The starting design is an antibody Fv modelled against Pcc1, a subunit of the KEOPS complex from Halobacteriales. Its heavy chain lies mainly against a helical face of the target, and its light chain covers the neighbouring loops and strands. Every structure and binding outcome described here is computed, and none has been measured.

Target sequence: MSRPHAATLVFDYADSTAARLVAASVEQELDDIEGDRTHATLTRSEASIEVRVTADDLTALRAGMNTWFSLVEVAESVAEV

Starting design: VH: EVQLQESGPSLVKPSQTLSLTCSVTGVSRKLYIVNWIRKFPGNKFEYMGYIVNSGSTDYNPSLKSRISFTRDTSKNQFYLKLNSVTTEDTATYYCAIDTLPIWGAGTTVTVSS VL: DVVMTQSPVSLPVSLGDQASISCRSSQSLLHSNGNSFLHWFLQKPGQSPKLLIYKASNRESGVPDRFSGSGSGTDFTFKISRVEAEDLGVYFCFQDFHDPITFGGGTKLEIK

A model of the two together, with the target as the first chain:
């Protein structure tokens, strides 16, 4: 692992459709958001999604977590979940 | 009231591409999923994958090399293409919304010479 | 893929009888939120599949209360308390917890 700092954001939903809709929206943003100092991966399983953020330093990690938390929040709003 | 209707050819020759259309009416939600499912002779269902009306897709790995989904939002239509069909692709094809509460009536496709 | 095993394959009944159908999954369908992602639908000849029960025990809107589901994790049961002629057809379970969605082999409910 080239980045020493990591955090996992977990989001649980009422059904698999909700998770699939949110994952689809978030997945479109992965390539655009992945920057020089951070990397994120999305896993959907069950009625949940996981965003694992890795970063070069703690400042970048916190910024990445806030960014992905906000993007998931928008995706949830669009999916009406 | 949400309604889905499948359409397309009833007969396709081996090695050809199967093309089907799902027409969707009555959905008031901004974002929704159209699933494709097929039923083989003998009551065996296979989930093929889904497309979100925004265009995002996910496919059953067993079909991923041969299948694609597209849509035309202005027509509320969703399309399935299955390449290089064989007699094993003979089935009734369905589209269904979201968590499968509502399905179309299905369209039966026979793959034969 | 998660294997869904239904029993029996055929269930002959008299009208007014109770019917009971079993569905077992090769992996747990239980979510950390307490729901099991096991669902039941009915298909009559020439008709669209009709969802009856979602998340093991919840009746879909418009489904009569004579239909019920129970179970959690890997073992699930579907019941009709008093079979009516309109209930005849093939019942399927399916799971949407693990990708891909997989279906049971069906149970044909028919009159003796």
């Amino acid at each position: 692992m080239s980045r020493p700092h990591a955090a996992t954001l977990v989001f649980d939903y009422a059904d698999s459709t909700a998770a699939r809709l949110v994952a689809a929206s978030v997945e479109q943003e992965l390539d655009d958001i992945e920057g020089d100092r951070t990397h994120a991966t999305l896993t959907r399983s069950e009625a949940s999604i996981e965003v694992r953020v890795t970063a070069d330093d703690l400042t970048a990690l916190r910024a990445g977590m806030n960014t992905w938390f906000s993007l998931v929040e928008v995706a949830e709003s669009v999916a009406e979940v | 009231e949400v309604q889905l209707q499948e359409s397309g050819p009833s007969l396709v020759k081996p090695s050809q591409t199967l093309s089907l259309t799902c027409s969707v009416t009555g959905v008031s939600r901004k974002l929704y999923i159209v699933n494709w499912i097929r039923k083989f002779p003998g009551n065996k269902f296979e989930y093929m994958g889904y497309i979100v009306n925004s265009g995002s897709t996910d496919y059953n790995p067993s079909l991923k090399s041969r299948i694609s989904f597209t849509r035309d939002t202005s027509k509320n239509q969703f399309y399935l293409k299955l390449n290089s069909v064989t007699t094993e692709d003979t089935a009734t094809y369905y589209c269904a919304i979201d968590t499968l509460p509502i399905w179309g009536a299905g369209t039966t496709v026979t793959v034969s010479s | 893929d998660v294997v869904m095993t239904q029993s029996p394959v055929s269930l002959p009944v008299s009208l007014g009888d109770q019917a009971s159908i079993s569905c077992r999954s090769s992996q747990s369908l239980l979510h950390s939120n307490g729901n099991s992602f096991l669902h039941w639908f009915l298909q009559k000849p020439g008709q669209s599949p009709k969802l009856l029960i979602y998340k093991a025990s919840n009746r879909e809107s418009g489904v009569p209360d004579r239909f019920s589901g129970s179970g959690s994790g890997t073992d699930f049961t579907f019941k009709i308390s008093r079979v009516e002629a309109e209930d005849l057809g093939v019942y399927f379970c399916f799971q949407d917890f693990h990708d891909p969605i997989t279906f049971g082999g069906g149970t044909k409910l028919e009159i003796k």

Residues are numbered sequentially along each chain, without an antibody numbering scheme. Heavy-chain Leu31, Ile33, Tyr50 and Val52 gather around target Arg20 and Leu21, while heavy-chain Asp98 and Thr99 make backbone hydrogen bonds to target Thr17. Light-chain His31, Phe37 and Phe97 rest against the region around target Asp12, Ala14, Glu46 and Ala47. Light-chain Lys55 and Asp96 form hydrogen bonds with target Ala14 and Ser16, respectively, and light-chain Asp99 pairs with target Arg20 and Arg44. This design is the first running best.

Our calculations indicate that light-chain p.Asp99Ser strongly disfavors complex formation. The original aspartate, in CDR-L3, forms salt bridges with target Arg20 on a helix and Arg44 on a strand. Serine is shorter and uncharged, and the mutant cannot be placed on the target with confidence, plausibly because those arginines lose their counter-charge.

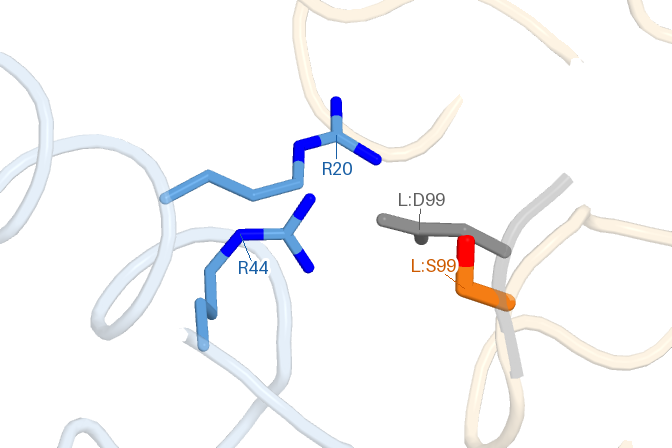
Light-chain p.Asp99Ser beside target Arg20 and Arg44, with the old side chain gray, the new one orange and target residues blue, as in all close-ups. Dashes in these pictures mark polar contacts in a single prediction; the text counts only contacts that most of the models share.

Light-chain p.Asn33Thr is a probable wash for predicted binding. The CDR-L1 asparagine only grazes target Tyr13, and threonine makes no lasting contact, so little seems to be at stake here. A backbone hydrogen bond appears elsewhere, between heavy-chain Lys30 and target Glu80, without net benefit. The substitution is not kept.

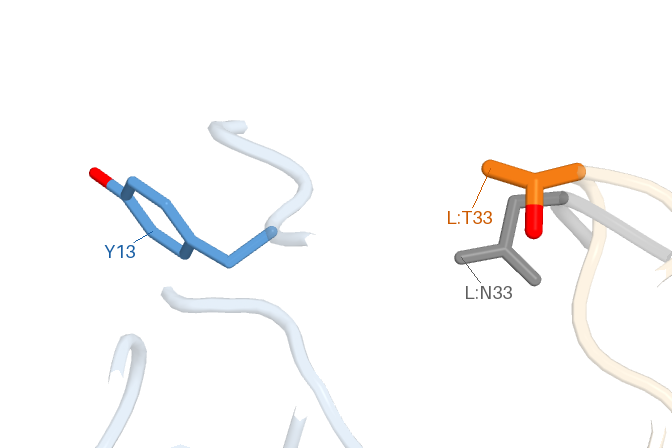
Light-chain p.Asn33Thr near target Tyr13.

The mutant combining heavy-chain p.Tyr32Ile/p.Tyr50Trp with light-chain p.Lys55Arg is predicted to engage the target less strongly than the running best. Beforehand, heavy-chain Tyr32 brushes target Leu21, heavy-chain Tyr50 lies against target Arg20, and light-chain Lys55 hydrogen-bonds to the backbone of target Ala14. Tryptophan and arginine bring larger groups to established contacts, but the mutant has no reliable pose and the loss cannot be assigned to any one substitution.

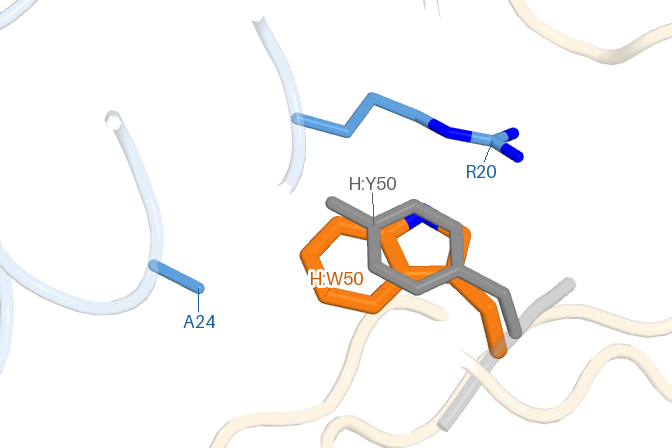
Heavy-chain p.Tyr50Trp with target Arg20 and Ala24.

With heavy-chain p.Leu31Tyr, the binder is expected to bind far less tightly. The CDR-H1 leucine nestles against target Leu21, Val78 and Ala79, a nonpolar patch on the helices. No dependable binding mode emerges with tyrosine, whose long, rigid ring and polar hydroxyl may fit this patch poorly.

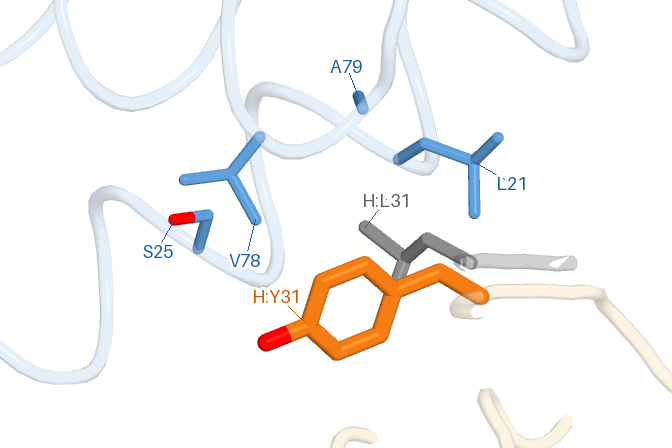
Heavy-chain p.Leu31Tyr among target Leu21, Ser25, Val78 and Ala79.

In our computational screen, light-chain p.Asp99Gly is predicted to weaken binding greatly. Glycine leaves no side chain to meet target Arg20 and Arg44, and it may also loosen the loop. As with serine, the model settles on no clear placement.

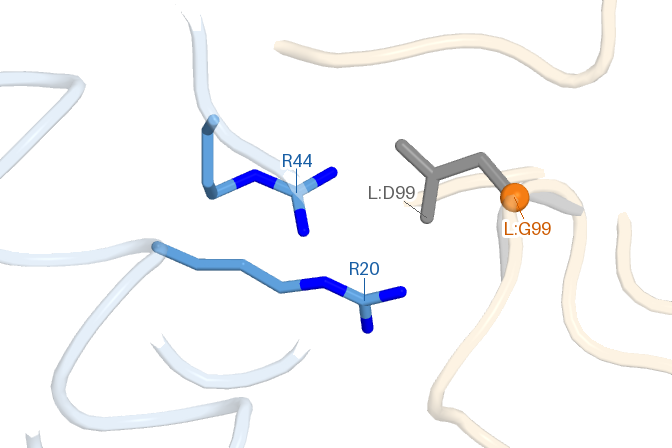
Light-chain p.Asp99Gly laid onto the earlier design's pose, with target Arg20 and Arg44.

Calculations indicate that light-chain p.Asp99Asn heavily disfavors the complex. Asparagine retains nearly the size and shape of aspartate and can still form hydrogen bonds, yet the pose again becomes uncertain. This close comparison suggests that target Arg20 and Arg44 need the negative charge itself.

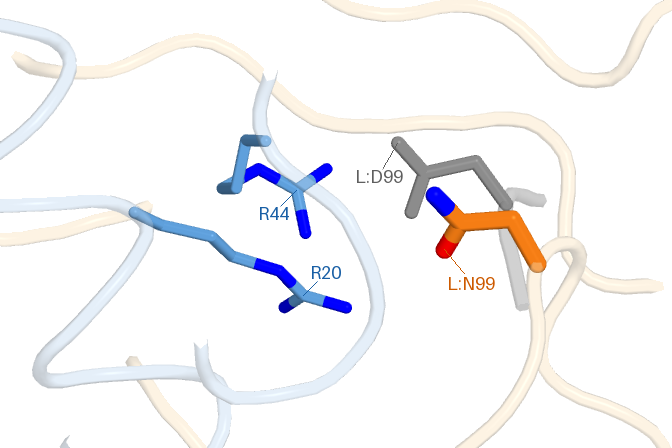
Light-chain p.Asp99Asn beside target Arg20 and Arg44.

Heavy-chain p.Val52Met is a probable impairment to predicted binding. The compact, branched valine in CDR-H2 sits against target Leu21. Methionine is also nonpolar but is longer and more flexible, and the mutant yields no trustworthy pose. Shape may therefore matter here as well as hydrophobicity.

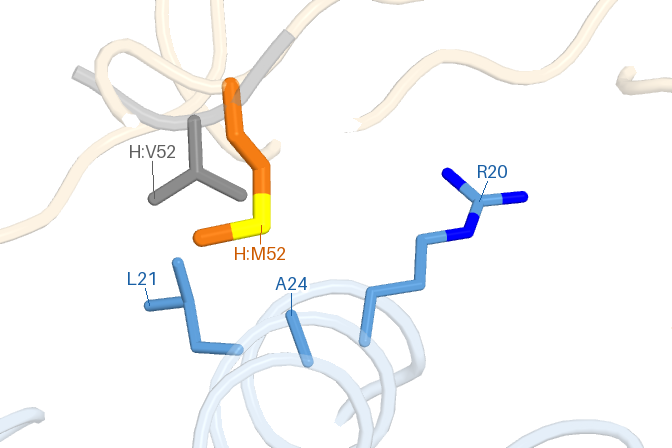
Heavy-chain p.Val52Met with target Arg20, Leu21 and Ala24.

The light-chain p.Asp99Arg mutant is computed to engage the target much less strongly than the running best. It replaces the acidic partner of target Arg20 and Arg44 with a long side chain of their own charge. Its placement is unresolved, consistent with the loss of the salt bridges and possibly with added repulsion.

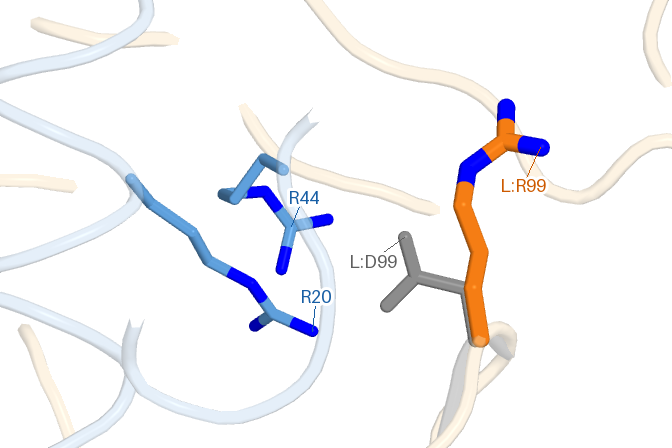
Light-chain p.Asp99Arg laid onto the earlier design's pose, with target Arg20 and Arg44.

With heavy-chain p.Leu31Ile and light-chain p.Ser32Ala/p.Asp99Lys together, the modelled binder appears to bind less tightly. Isoleucine shifts the branch point of the side chain facing target Leu21, Val78 and Ala79, alanine replaces a serine that skims target Asp12, and lysine reverses the charge facing target Arg20 and Arg44. No firm pose results. The earlier mutants make the lost aspartate a likely contributor, although the effects are not separated. The starting design remains the running best.

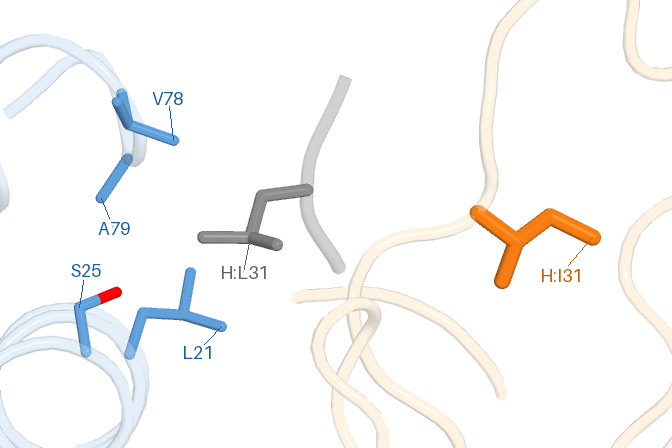
Heavy-chain p.Leu31Ile laid onto the earlier design's pose, with target Leu21, Ser25, Val78 and Ala79.

In the screen, heavy-chain p.Ile33Leu/p.Thr99Asn with light-chain p.His31Tyr is predicted to strengthen binding. In CDR-L1, histidine lies against target Asp12 and Ala47, whereas tyrosine lies against target Tyr13 and Ala47 and hydrogen-bonds to the Tyr13 backbone. Heavy-chain Leu33 keeps contact with target Arg20 and Leu21 but lets go of Thr17. Heavy-chain Asn99 only grazes target Asp15 and Thr17, where threonine offered packing and a backbone hydrogen bond. The tyrosine's ring and hydroxyl may suit the loop surface, but no mutant isolates their contribution. All three substitutions pass into the running best.

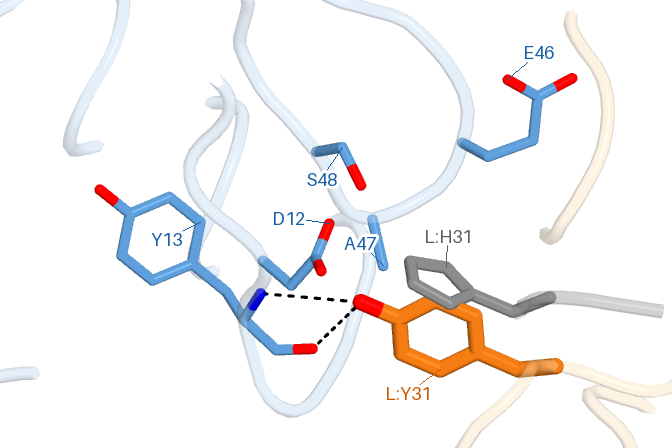
Light-chain p.His31Tyr among target Asp12, Tyr13, Glu46, Ala47 and Ser48.

Our calculations indicate that light-chain p.Asn35Asp favors complex formation. The CDR-L1 asparagine has no persistent contact with the target, and the aspartate, similar in shape but charged, only just reaches target Ala14. So faint a contact does not explain the gain. The substitution is carried forward.

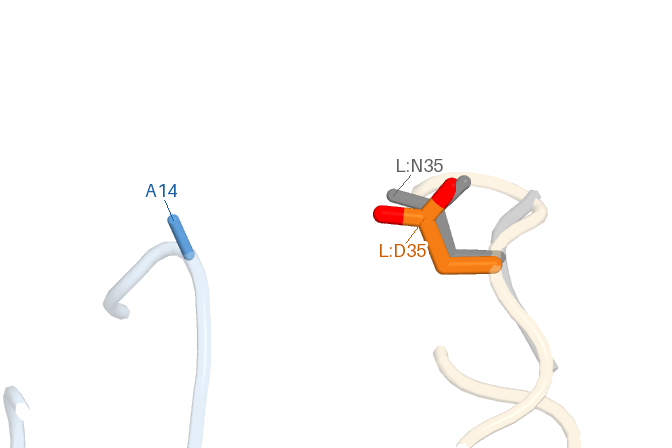
Light-chain p.Asn35Asp near target Ala14.

Light-chain p.Phe97Leu is a probable improvement in predicted binding. Both side chains rest against target Glu46 from CDR-L3, and the differences lie in other residues. Light-chain Tyr31 now also meets target Glu46, light-chain Phe37 exchanges target Ala14 for Ala47, and heavy-chain Asp98 recovers the backbone hydrogen bond to target Thr17 seen at the start. The smaller leucine may let its neighbours settle against the target loop. This mutant becomes the running best.

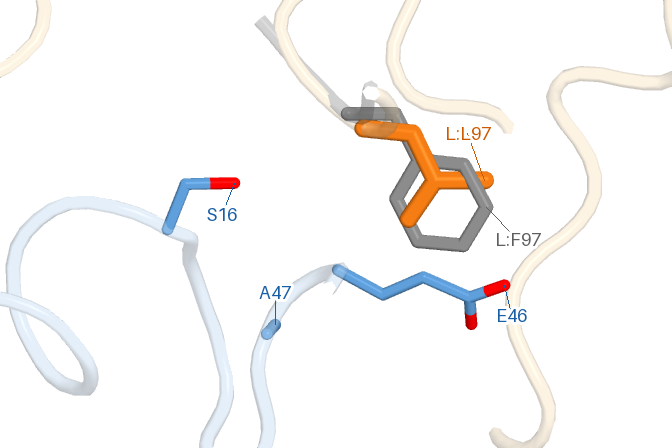
Light-chain p.Phe97Leu with target Ser16, Glu46 and Ala47.

The heavy-chain p.Ser56Ile mutant is predicted to engage the target about as strongly as the running best. The CDR-H2 serine touches target Ala24 and hydrogen-bonds to target Glu27. Isoleucine gives up that bond but packs against target Ala24 and Gln28, while heavy-chain Leu31 picks up target Val78. Added packing seems to offset the lost polar contact, and serine is retained.

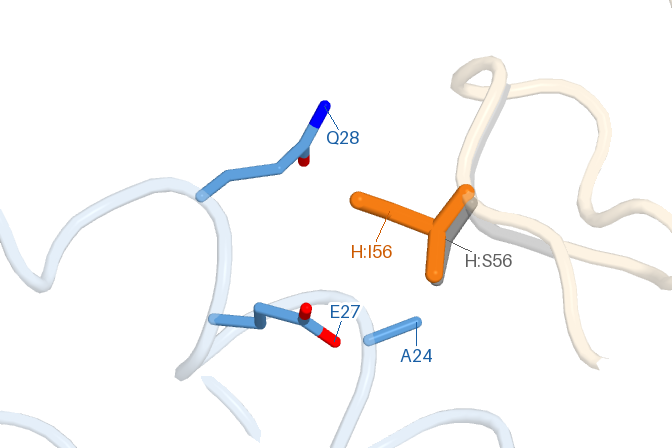
Heavy-chain p.Ser56Ile with target Ala24, Glu27 and Gln28.

With heavy-chain p.Tyr50Trp, now on its own, the binder is expected to bind less tightly. Tryptophan lies against target Arg20 as tyrosine does, but heavy-chain Val52 loses target Ala24 and heavy-chain Asp58 loses its salt bridge with target Arg44. The larger ring probably displaces these CDR-H2 neighbours, which would also fit the decline of the earlier mutant carrying it. Tyrosine stays.

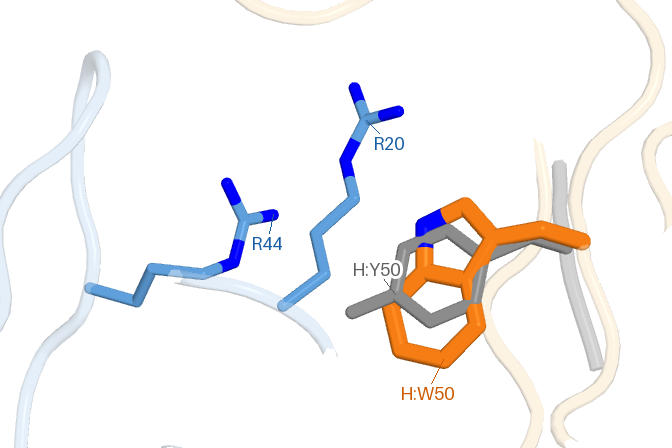
Heavy-chain p.Tyr50Trp with target Arg20 and Arg44.

In our screen, light-chain p.Asp96Asn/p.Asp99His/p.Ile101Val is predicted to weaken binding severely. In the running best, light-chain Asp96 makes a backbone hydrogen bond to target Ser16, Asp99 pairs with target Arg20 and Arg44, and Ile101 brushes target Arg20. The mutant strips both negative charges from these CDR-L3 positions and has no credible pose. Losing light-chain Asp99 could suffice to explain this, so the other substitutions cannot be judged.

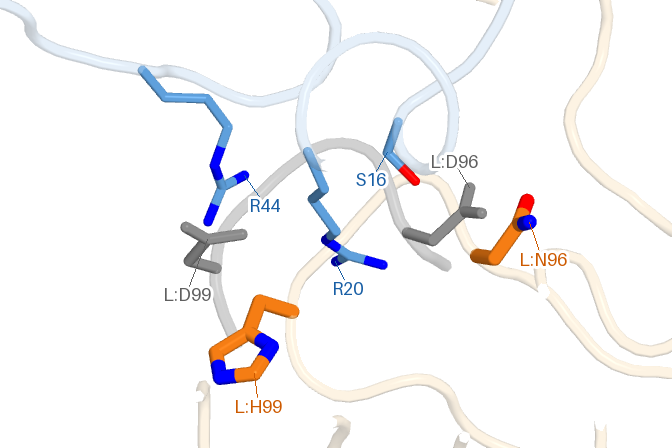
Light-chain p.Asp96Asn/p.Asp99His with target Ser16, Arg20 and Arg44.

Calculations indicate that heavy-chain p.Ser54Gly with light-chain p.Ser32Leu/p.Ile101Lys disfavors complex formation. Heavy-chain Gly54 skims target Gln28 as serine did, and light-chain Leu32 reaches target Asp12 from a previously unengaged position. Light-chain Lys101 brings a positive charge close to target Arg20, which isoleucine only brushed. Heavy-chain Leu31 gains target Val78, but heavy-chain Ser56, Asp58 and Asn99 lose their contacts with target Ala24, Arg44 and Thr17, respectively. Repulsion from the lysine is a plausible cause, though it is not tested alone. None of these substitutions is kept.

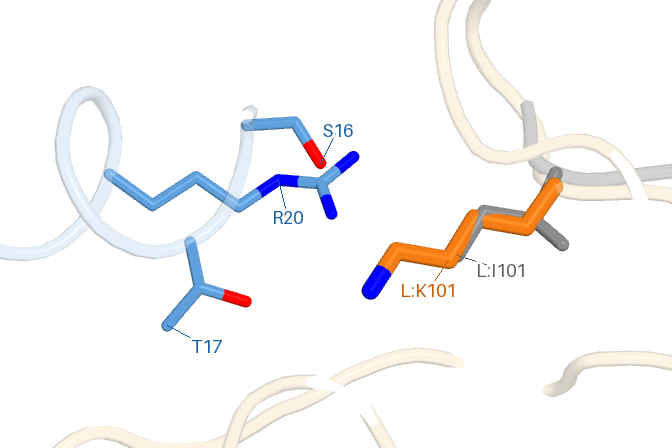
Light-chain p.Ile101Lys with target Ser16, Thr17 and Arg20.

The best design overall carries heavy-chain p.Ile33Leu/p.Thr99Asn and light-chain p.His31Tyr/p.Asn35Asp/p.Phe97Leu. It is predicted to bind far better than the starting design, and its interface is modelled with confidence.

Final design: VH: EVQLQESGPSLVKPSQTLSLTCSVTGVSRKLYLVNWIRKFPGNKFEYMGYIVNSGSTDYNPSLKSRISFTRDTSKNQFYLKLNSVTTEDTATYYCAIDNLPIWGAGTTVTVSS VL: DVVMTQSPVSLPVSLGDQASISCRSSQSLLYSNGDSFLHWFLQKPGQSPKLLIYKASNRESGVPDRFSGSGSGTDFTFKISRVEAEDLGVYFCFQDLHDPITFGGGTKLEIK

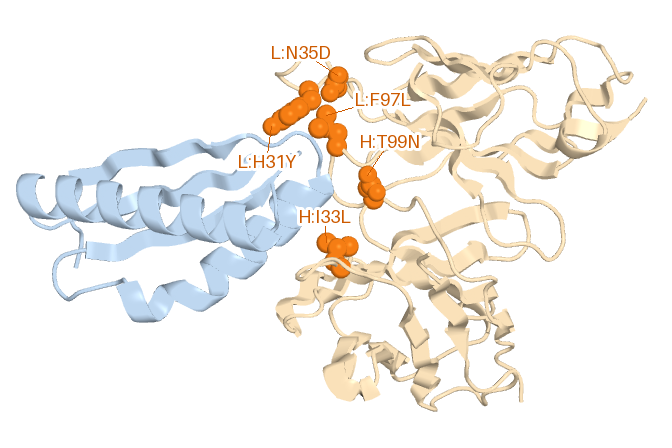
The whole final complex, with the target pale blue, the binder pale orange and the side chains that differ from the start as orange spheres.

The predictions most clearly favor a negative charge facing target Arg20 and Arg44. Light-chain Asp99 supplies it, joined at Arg44 by heavy-chain Asp58, and every mutant lacking that light-chain aspartate fares worse. Around target Leu21, Ala24 and Ala79, they favor moderately sized aliphatic side chains, as in heavy-chain Leu31, Leu33 and Val52, with heavy-chain Tyr50 against target Arg20. At the target's Glu46–Ala47 loop, the favored arrangement pairs light-chain Leu97 with light-chain Tyr31, which in the final model hydrogen-bonds to the backbone of target Ala47 and to target Ser48. Light-chain Asp35 is also preferred, for reasons the contacts leave open. Hydrogen bonds from light-chain Lys55 and Asp96 and heavy-chain Asp98 and Asn99 hold the target stretch from Ala14 to Thr17, while light-chain position 33 and heavy-chain position 56 tolerate the alternatives tried. The predictions argue against neutralizing or reversing the charge at light-chain position 99, against the bulkier side chains tried at heavy-chain positions 31, 50 and 52, and, more tentatively, against adding positive charge beside target Arg20.